User: Which surface of the DUF4325 domain-containing protein from Clostridium does this antibody Fv cover?

Target: MKIINLGKCKKSESKVLSGRDVGIKWRKNFELNKIDNLDDEIEIIVPDDLYSINISFFLGLFGDSVRALGAEGFKNKYKFKCDDFLKKNIDKYIDKALRTSDILKG

Starting design: VH: DVHLQESGPGLVKPSQSLSLTCYVTGYSISRGGRYTWIRQFPGNKLEWMGYIYVAGYTGYNPSLKNRISITRDTSKNQFFLKLNSVTAEDTASYYCAARVYLGNRYPDYWGQGTTLTVSS VL: QIVLTQSPAIMSASPGEKVTLTCSASSTIDSNGLYWYQQKPGSSPKLWIYSTSKLASGVPARFSGSGSGTSYSLTISSLEAEDGASYFCHQVYGEVFTFGGGTKLEIK

Structure prediction before any mutation:
């Protein structure tokens, strides 16, 4: 199981991960396009000192993975280690990724 | 219970386009997964042609040089291959395949294949 | 693109023998993207081993897979007549997915 620590993505004093462009930058850095083709599960560690993950950052980092794998596939592959409040937000972000996806365009 | 079946013309003239359909039953492709076209040449060599994730994200073999297009239609539960400007070198058996999540399992399904001959 | 080389193209062995098939990659690949397929004449390829060492459903325990980096293998601990087939390695790590040329395993 591969491990990705989102603590790498935050600025020194920040308690929030934000910005779509920042999410896209880290998607490329983590090579998630390649990871999505592999069969292993990925553990996502959210550090304890992080209060929130903004929807724009989530969509920049994981939006393409959600759209590629579907909600079921994404949840089976990407295992978030975080509190229940953040998990609920991640579930909402997954739904938003699918509703704004190219699936609606055809 | 997932089943895939290819359908296509069998014979295509050089310079024309090849169009194949993969019919999927026993699984709704809108649930996600990776949907792939593979071909096998005379002499048994296998070539990955490309894939589509149901959201429309594709990956293509660059040897097919923009001749290839893979699409899907979730309302029909089908995905498609189009290969333009075919030559005799495109004569092969064509397979569609799906790699999909079923609960915590991630099985791999292939169609039986369909032979396409490119001939004058 | 990552070239997968399988040698020899044809291999013969008798029932009960241990058989090892090899697959060499032109550059390092992630072992979670290395697969083996079995194909019998008249049938489509079937996923046999995934993630280098995990057996697909219904694959007999006499099969095993191993490897890392650029060197991978499929081993049959005690060959049975039904194991005669072509075996292909396949990688999904690179931007371009590739297959090896295959090894045809013939039963004496």
């Amino acid at each position: 199981m591969k491990i990705i620590n989102l603590g790498k993505c935050k600025k020194s004093e920040s308690k929030v991960l934000s910005g779509r462009d920042v999410g896209i930058k880290w998607r490329k850095n983590f090579e998630l396009n390649k990871i999505d083709n592999l069969d292993d599960e990925i553990e996502i560690i959210v550090p304890d000192d992080l209060y929130s993950i903004n929807i724009s950052f989530f969509l920049g980092l994981f939006g393409d993975s959600v759209r590629a794998l579907g909600a079921e596939g994404f949840k089976n592959k990407y295992k978030f280690k975080c509190d229940d409040f953040l998990k609920k937000n991640i579930d909402k972000y997954i739904d938003k990724a699918l509703r704004t996806s190219d699936i609606l365009k055809g | 219970d997932v089943h895939l079946q290819e359908s296509g013309p069998g014979l295509v003239k050089p310079s024309q386009s090849l169009s194949l359909t993969c019919y999927v039953t026993g699984y709704s492709i809108s649930r996600g997964g990776r949907y792939t076209w593979i071909r096998q040449f005379p002499g048994n060599k296998l070539e990955w042609m490309g894939y589509i994730y149901v959201a429309g994200y594709t990956g293509y073999n660059p040897s097919l040089k923009n001749r290839i297009s893979i699409t899907r239609d979730t309302s029909k539960n089908q995905f498609f291959l189009k290969l333009n400007s075919v030559t005799a070198e495109d004569t092969a058996s064509y397979y569609c395949a799906a790699r999909v999540y079923l609960g915590n399992r991630y099985p791999d399904y292939w169609g039986q294949g369909t032979t396409l001959t490119v001939s004058s | 693109q990552i070239v997968l080389t399988q040698s020899p193209a044809i291999m013969s062995a008798s029932p009960g023998e241990k058989v090892t098939l090899t697959c060499s990659a032109s550059s390092t690949i992630d072992s979670n993207g290395l697969y083996w397929y079995q194909q019998k004449p008249g049938s489509s390829p079937k996923l046999w081993i995934y993630s280098t060492s995990k057996l697909a459903s219904g694959v007999p325990a006499r099969f095993s897979g191993s490897g890392s980096g650029t060197s991978y293998s499929l081993t049959i601990s005690s060959l049975e007549a039904e194991d005669g087939a072509s075996y292909f390695c396949h990688q999904v790590y690179g931007e371009v997915f590739t297959f090896g040329g295959g090894t045809k395993l013939e039963i004496k």

Reply: It covers two helical stretches, around target Asn37 and Ala68 to Asn76, and the acidic loop carrying Asp39 and Asp40. Numbering is sequential along each chain. Every structure and binding outcome here is computed, not measured.

User: VH Arg34 hydrogen-bonds to the target's Asn37 backbone, and VL Tyr35 bonds to and packs against Asp39. Is VH R34K with VL Y35G better, worse or a tie?

Reply: Far worse, by prediction, with no reliable pose. Lysine lacks arginine's broad hydrogen-bonding head and glycine removes a whole ring; either could be responsible.

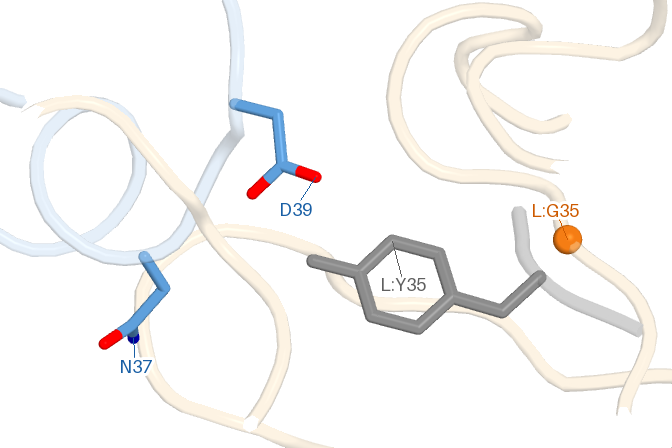
VL Y35G, overlaid on the earlier pose, near target Asn37 and Asp39, with the old side chain gray, the new orange and the target blue. Only one of the repeated predictions is pictured each time, with dashes for its possible hydrogen bonds; the text counts only contacts that most of the models share.

User: Do VH R34N and Y57H damage binding? Tyr57 only grazes target Asn33 and Ala68.

Reply: They do; predicted binding suffers. Asn34 loses the bond to target Asn37, perhaps being too short, and His57 makes no steady contact. VH Tyr53 also loses its bond to the target's Asp36 backbone.

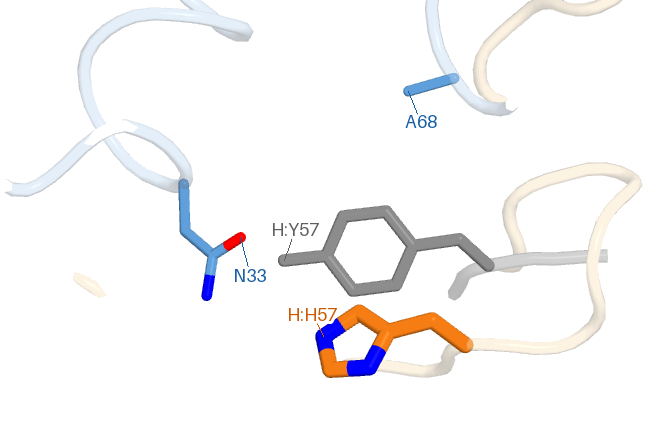
VH Y57H near target Asn33 and Ala68.

User: Any penalty from VH Y57D, N104M and Y106S? Asn104 brushes target Asn76, and Tyr106 packs against Asp39.

Reply: Yes, a large predicted penalty, and no dependable pose. An aspartate near target Asp36 may be repelled, and serine gives up the ring's packing, but these effects cannot be separated.

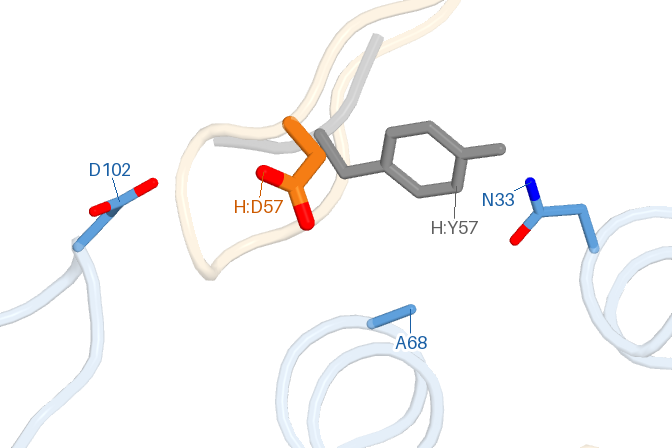
VH Y57D, overlaid on the earlier pose, near target Asn33, Ala68 and Asp102.

User: VH Val54 lightly touches target Ala68 and Ile103. With VH V54A and Y57R, would the binder hold more firmly?

Reply: Yes, more firmly in the model, so both are carried forward. Arg57 forms a salt bridge with target Asp36 and bonds to and packs against Asn33, despite the like-charged Arg27 nearby. Ala54 skims Arg67 and Ala68. The charge pairing plausibly helps, though neither mutation is tested alone.

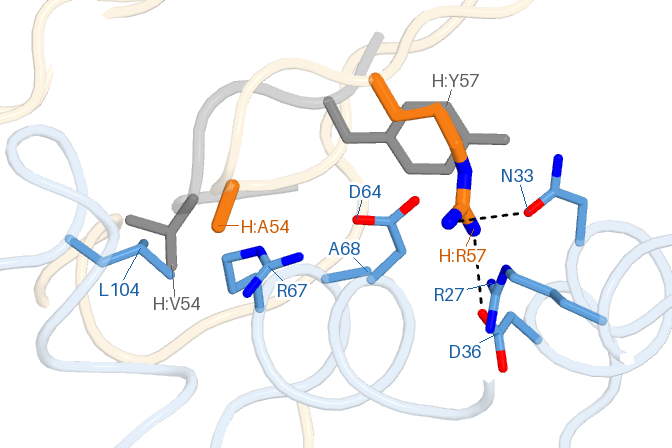
VH Y57R and V54A near target Arg27, Asn33, Asp36, Arg67 and Ala68.

User: Do VH Y51G, VL G33R and VL Y35F raise, lower or preserve binding? Tyr51 grazes target Asn37, Gly33 grazes Leu38, and Tyr35 bonds to Asp39.

Reply: They sharply lower predicted binding against the best design so far, leaving no trustworthy pose. Removing Tyr51 may hollow out the site, and arginine may not fit where glycine sits.

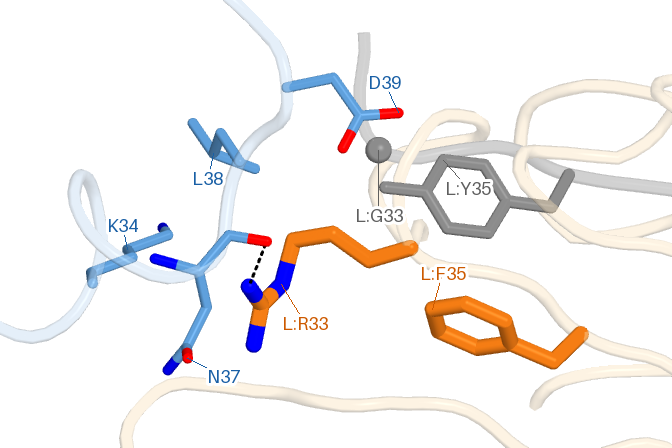
VL G33R and Y35F near target Lys34, Asn37, Leu38 and Asp39.

User: How do VH Y101M and VL V92E affect the bound state? Tyr101 packs against target Gly73 and Asn76; Val92 brushes Asn37 and Leu38.

Reply: It is predicted to be destabilised. Met101 still packs there, adding Glu72, while Glu92 makes only glancing contact. Placing an acid near the target's acidic loop may be the cost.

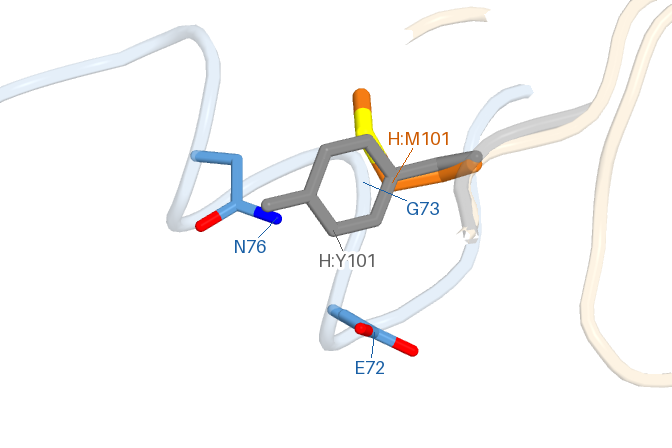
VH Y101M near target Glu72, Gly73 and Asn76.

User: Take the same two VH tyrosines, at 51 and 101. Is Y51V with Y101A better, worse or a tie?

Reply: Worse, in the prediction. Val51 has no steady contact and Ala101 hardly reaches target Glu72 and Gly73. VH Tyr53 and Arg57 both lose their links to Asp36, suggesting a shifted fit.

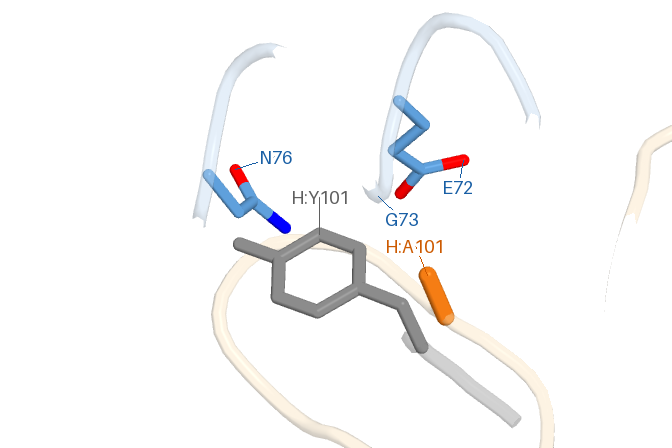
VH Y101A near target Glu72, Gly73 and Asn76.

User: Does VH Y101A alone, replacing that ring on target Gly73 and Asn76, damage binding?

Reply: It doesn't; predicted binding is stable, and the mutation is not kept. Alanine only skims that helix, while new contacts appear at target Ile103 and Gly106. This implicates Y51V in the previous mutant: Tyr51 may support its neighbours.

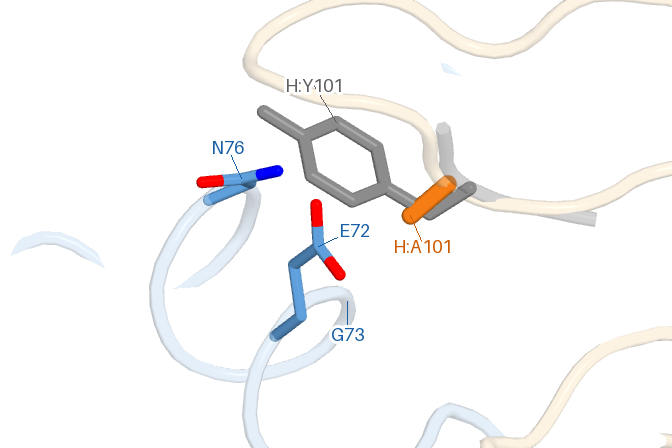
VH Y101A alone, near target Glu72, Gly73 and Asn76.

User: Any penalty from VH G33A, Y53F and Y106W? Gly33 bonds backbone to backbone with target Ala68. Tyr53 packs on Ala68 and bonds to Asn37 and the Asp36 backbone, and Tyr106 rests against Asp39.

Reply: Yes, a heavy one is predicted. Phe53 keeps the packing but, lacking a hydroxyl, loses the hydrogen bonds. Ala33 loses the backbone bond, and Trp106 scarcely meets Asp39. The missing polar contacts probably matter, in unknown shares.

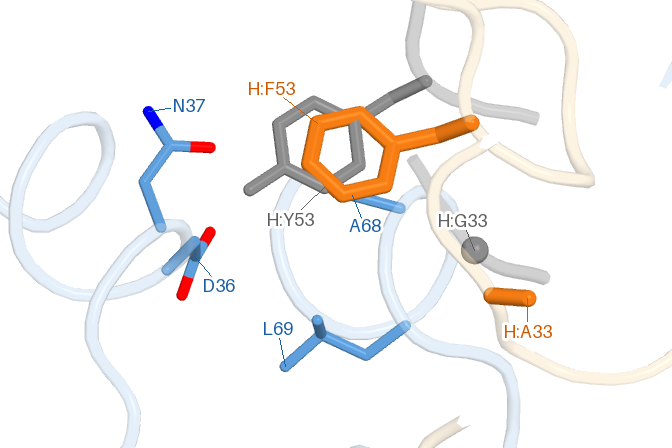
VH Y53F and G33A near target Asp36, Asn37, Ala68 and Leu69.

User: With VL G33L and Y35E, replacing the glycine by target Leu38 and the tyrosine bonded to Asp39, would the binder hold more firmly?

Reply: No, far less firmly by prediction, and no convincing pose emerges. Leucine may crowd the glycine's spot, and glutamate would face Asp39's negative charge.

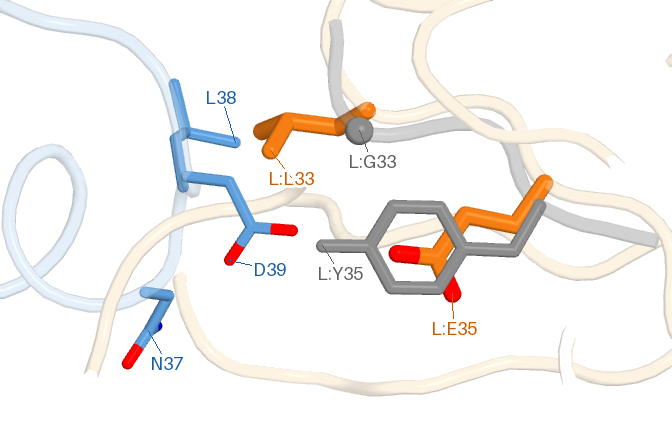
VL G33L and Y35E, overlaid on the earlier pose, near target Asn37, Leu38 and Asp39.

User: VH Ala55 packs against target Arg67. Does VH A55S raise, lower or preserve binding?

Reply: It raises predicted binding and joins the best design so far. Serine packs against the same arginine, so the contacts don't explain the gain. A small polar group may simply suit this charged neighbour.

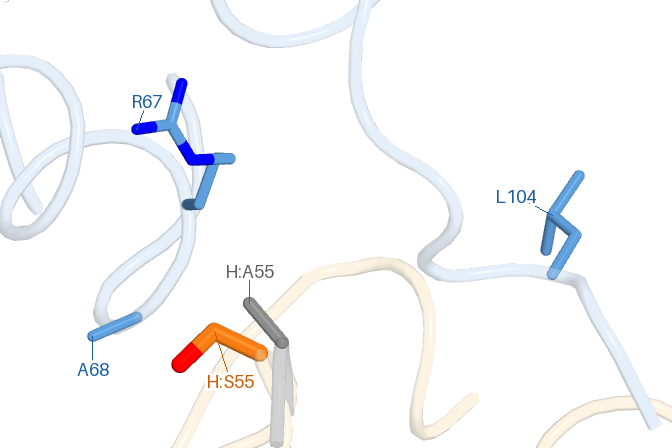
VH A55S near target Arg67, Ala68 and Leu104.

User: How do VH A54G and VL G94S affect the bound state? Ala54 skims target Arg67, Ala68 and Ile103; Gly94's backbone bonds to Asn37.

Reply: The modelled complex is destabilised. Gly54 only brushes Ala68, and Ser94 loses the bond and grazes Lys34. Adding one glycine and removing another may alter both loops' shapes.

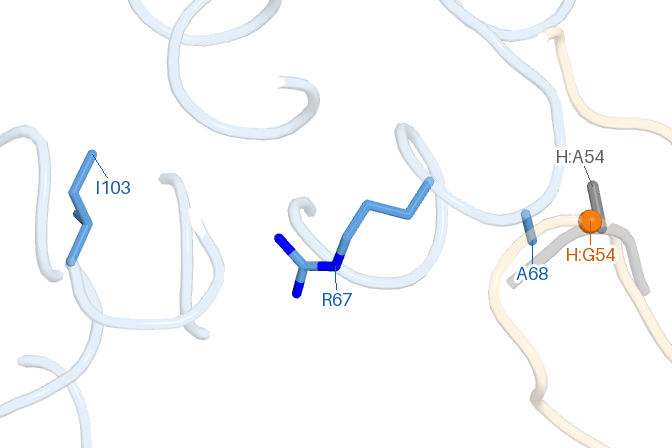
VH A54G near target Arg67, Ala68 and Ile103.

User: VH Arg57 pairs with target Asp36, VH Tyr101 now also bonds to Asn76, and VL Tyr35 currently just grazes Asn37 and Asp39. Are VH R57L, VH Y101F and VL Y35L together better, worse or a tie?

Reply: A predicted tie, so none is kept. Leu57 loses steady contact, Phe101 retains the packing, and Leu35 brushes Asp39. A backbone bond from VL Asn32 to Asp39 appears and may compensate. Neither the salt bridge nor those hydroxyls seem indispensable here.

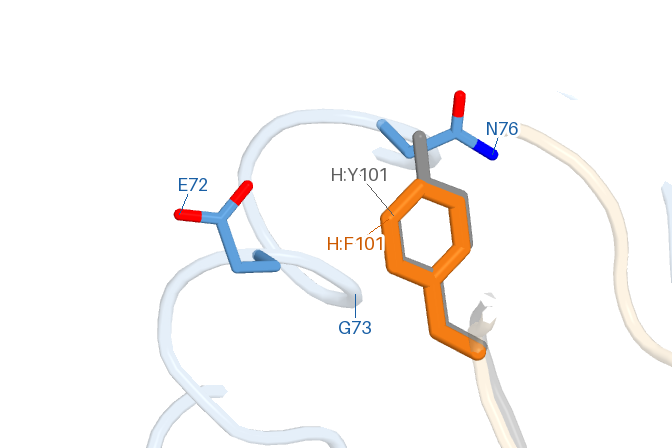
VH Y101F near target Glu72, Gly73 and Asn76.

User: Do VH T58L, VH N104G and VL S51G damage binding? None of the old residues steadily touches the target now.

Reply: They don't; predicted binding improves, and all are carried forward. Only Gly51 reaches the target, lightly, at Asp39. VH Ser55 gains packing on Ala68, and VH Arg57 a bond to the Asp64 backbone. The benefit is probably indirect, through loop positioning.

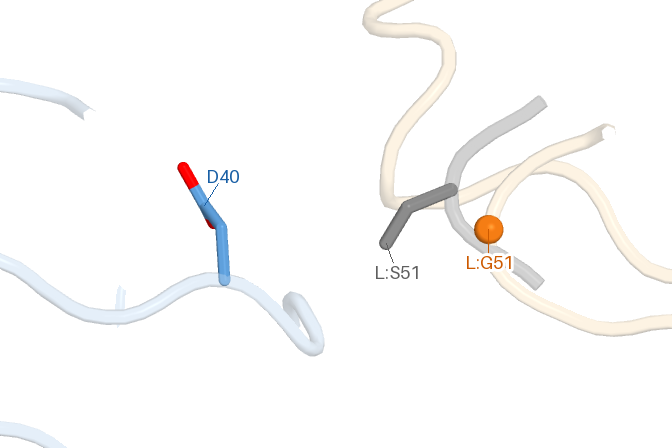
VL S51G near target Asp40.

User: Any penalty from VH S55G and Y101T? Ser55 packs against target Arg67 and Ala68, and Tyr101 against Gly73 and Asn76.

Reply: None predicted, and no bonus either, so neither is kept. Gly55 trades packing for a backbone bond with Arg67, and Thr101 packs against Glu72, Gly73 and Asn76, which may balance out.

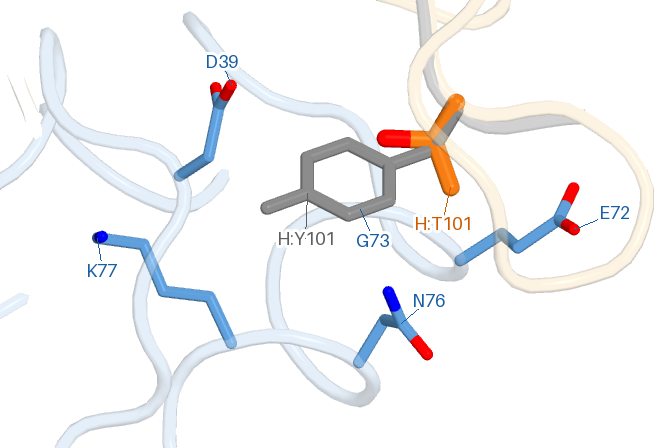
VH Y101T near target Glu72, Gly73 and Asn76.

User: Which design is best overall?

Reply: The one with VH V54A, A55S, Y57R, T58L and N104G, plus VL S51G. It is predicted to bind far better than the start, with a confidently modelled interface.

Final design: VH: DVHLQESGPGLVKPSQSLSLTCYVTGYSISRGGRYTWIRQFPGNKLEWMGYIYASGRLGYNPSLKNRISITRDTSKNQFFLKLNSVTAEDTASYYCAARVYLGGRYPDYWGQGTTLTVSS VL: QIVLTQSPAIMSASPGEKVTLTCSASSTIDSNGLYWYQQKPGSSPKLWIYGTSKLASGVPARFSGSGSGTSYSLTISSLEAEDGASYFCHQVYGEVFTFGGGTKLEIK

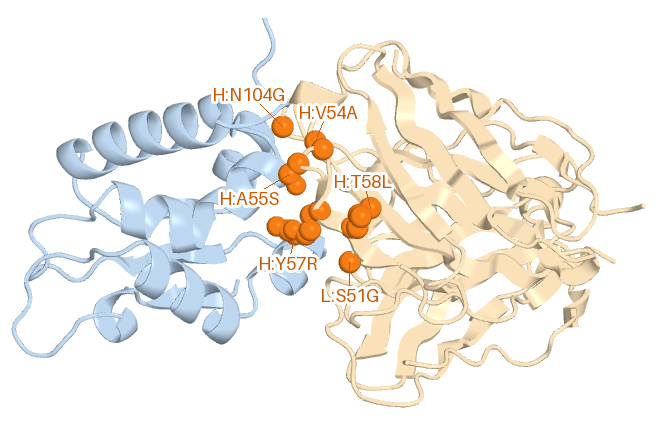
The final complex, with the target pale blue, the binder pale orange and changed side chains as orange spheres.

User: What does this target want from a binder?

Reply: The predictions favor hydrogen-bond donors, VH Arg34 and Tyr53, at target Asp36 and Asn37, and VH Gly33 against Ala68. They favor complementary charges: VH Arg31 with Glu72, VH Arg99 with Asp39 and VL Asp30 with Lys2, though these are never varied. VH Arg57 suits Asp36 but appears replaceable. Small residues suit VH 54 and 55, VH 101 is tolerant, and VL 35 accepts tyrosine or, in one combination, leucine.

They disfavor shrinking VH Tyr51 and, on evidence from combined mutations only, replacing VH Arg34 or Tyr53, adding bulk at VL Gly33, or placing acids near target Asp36 and Asp39.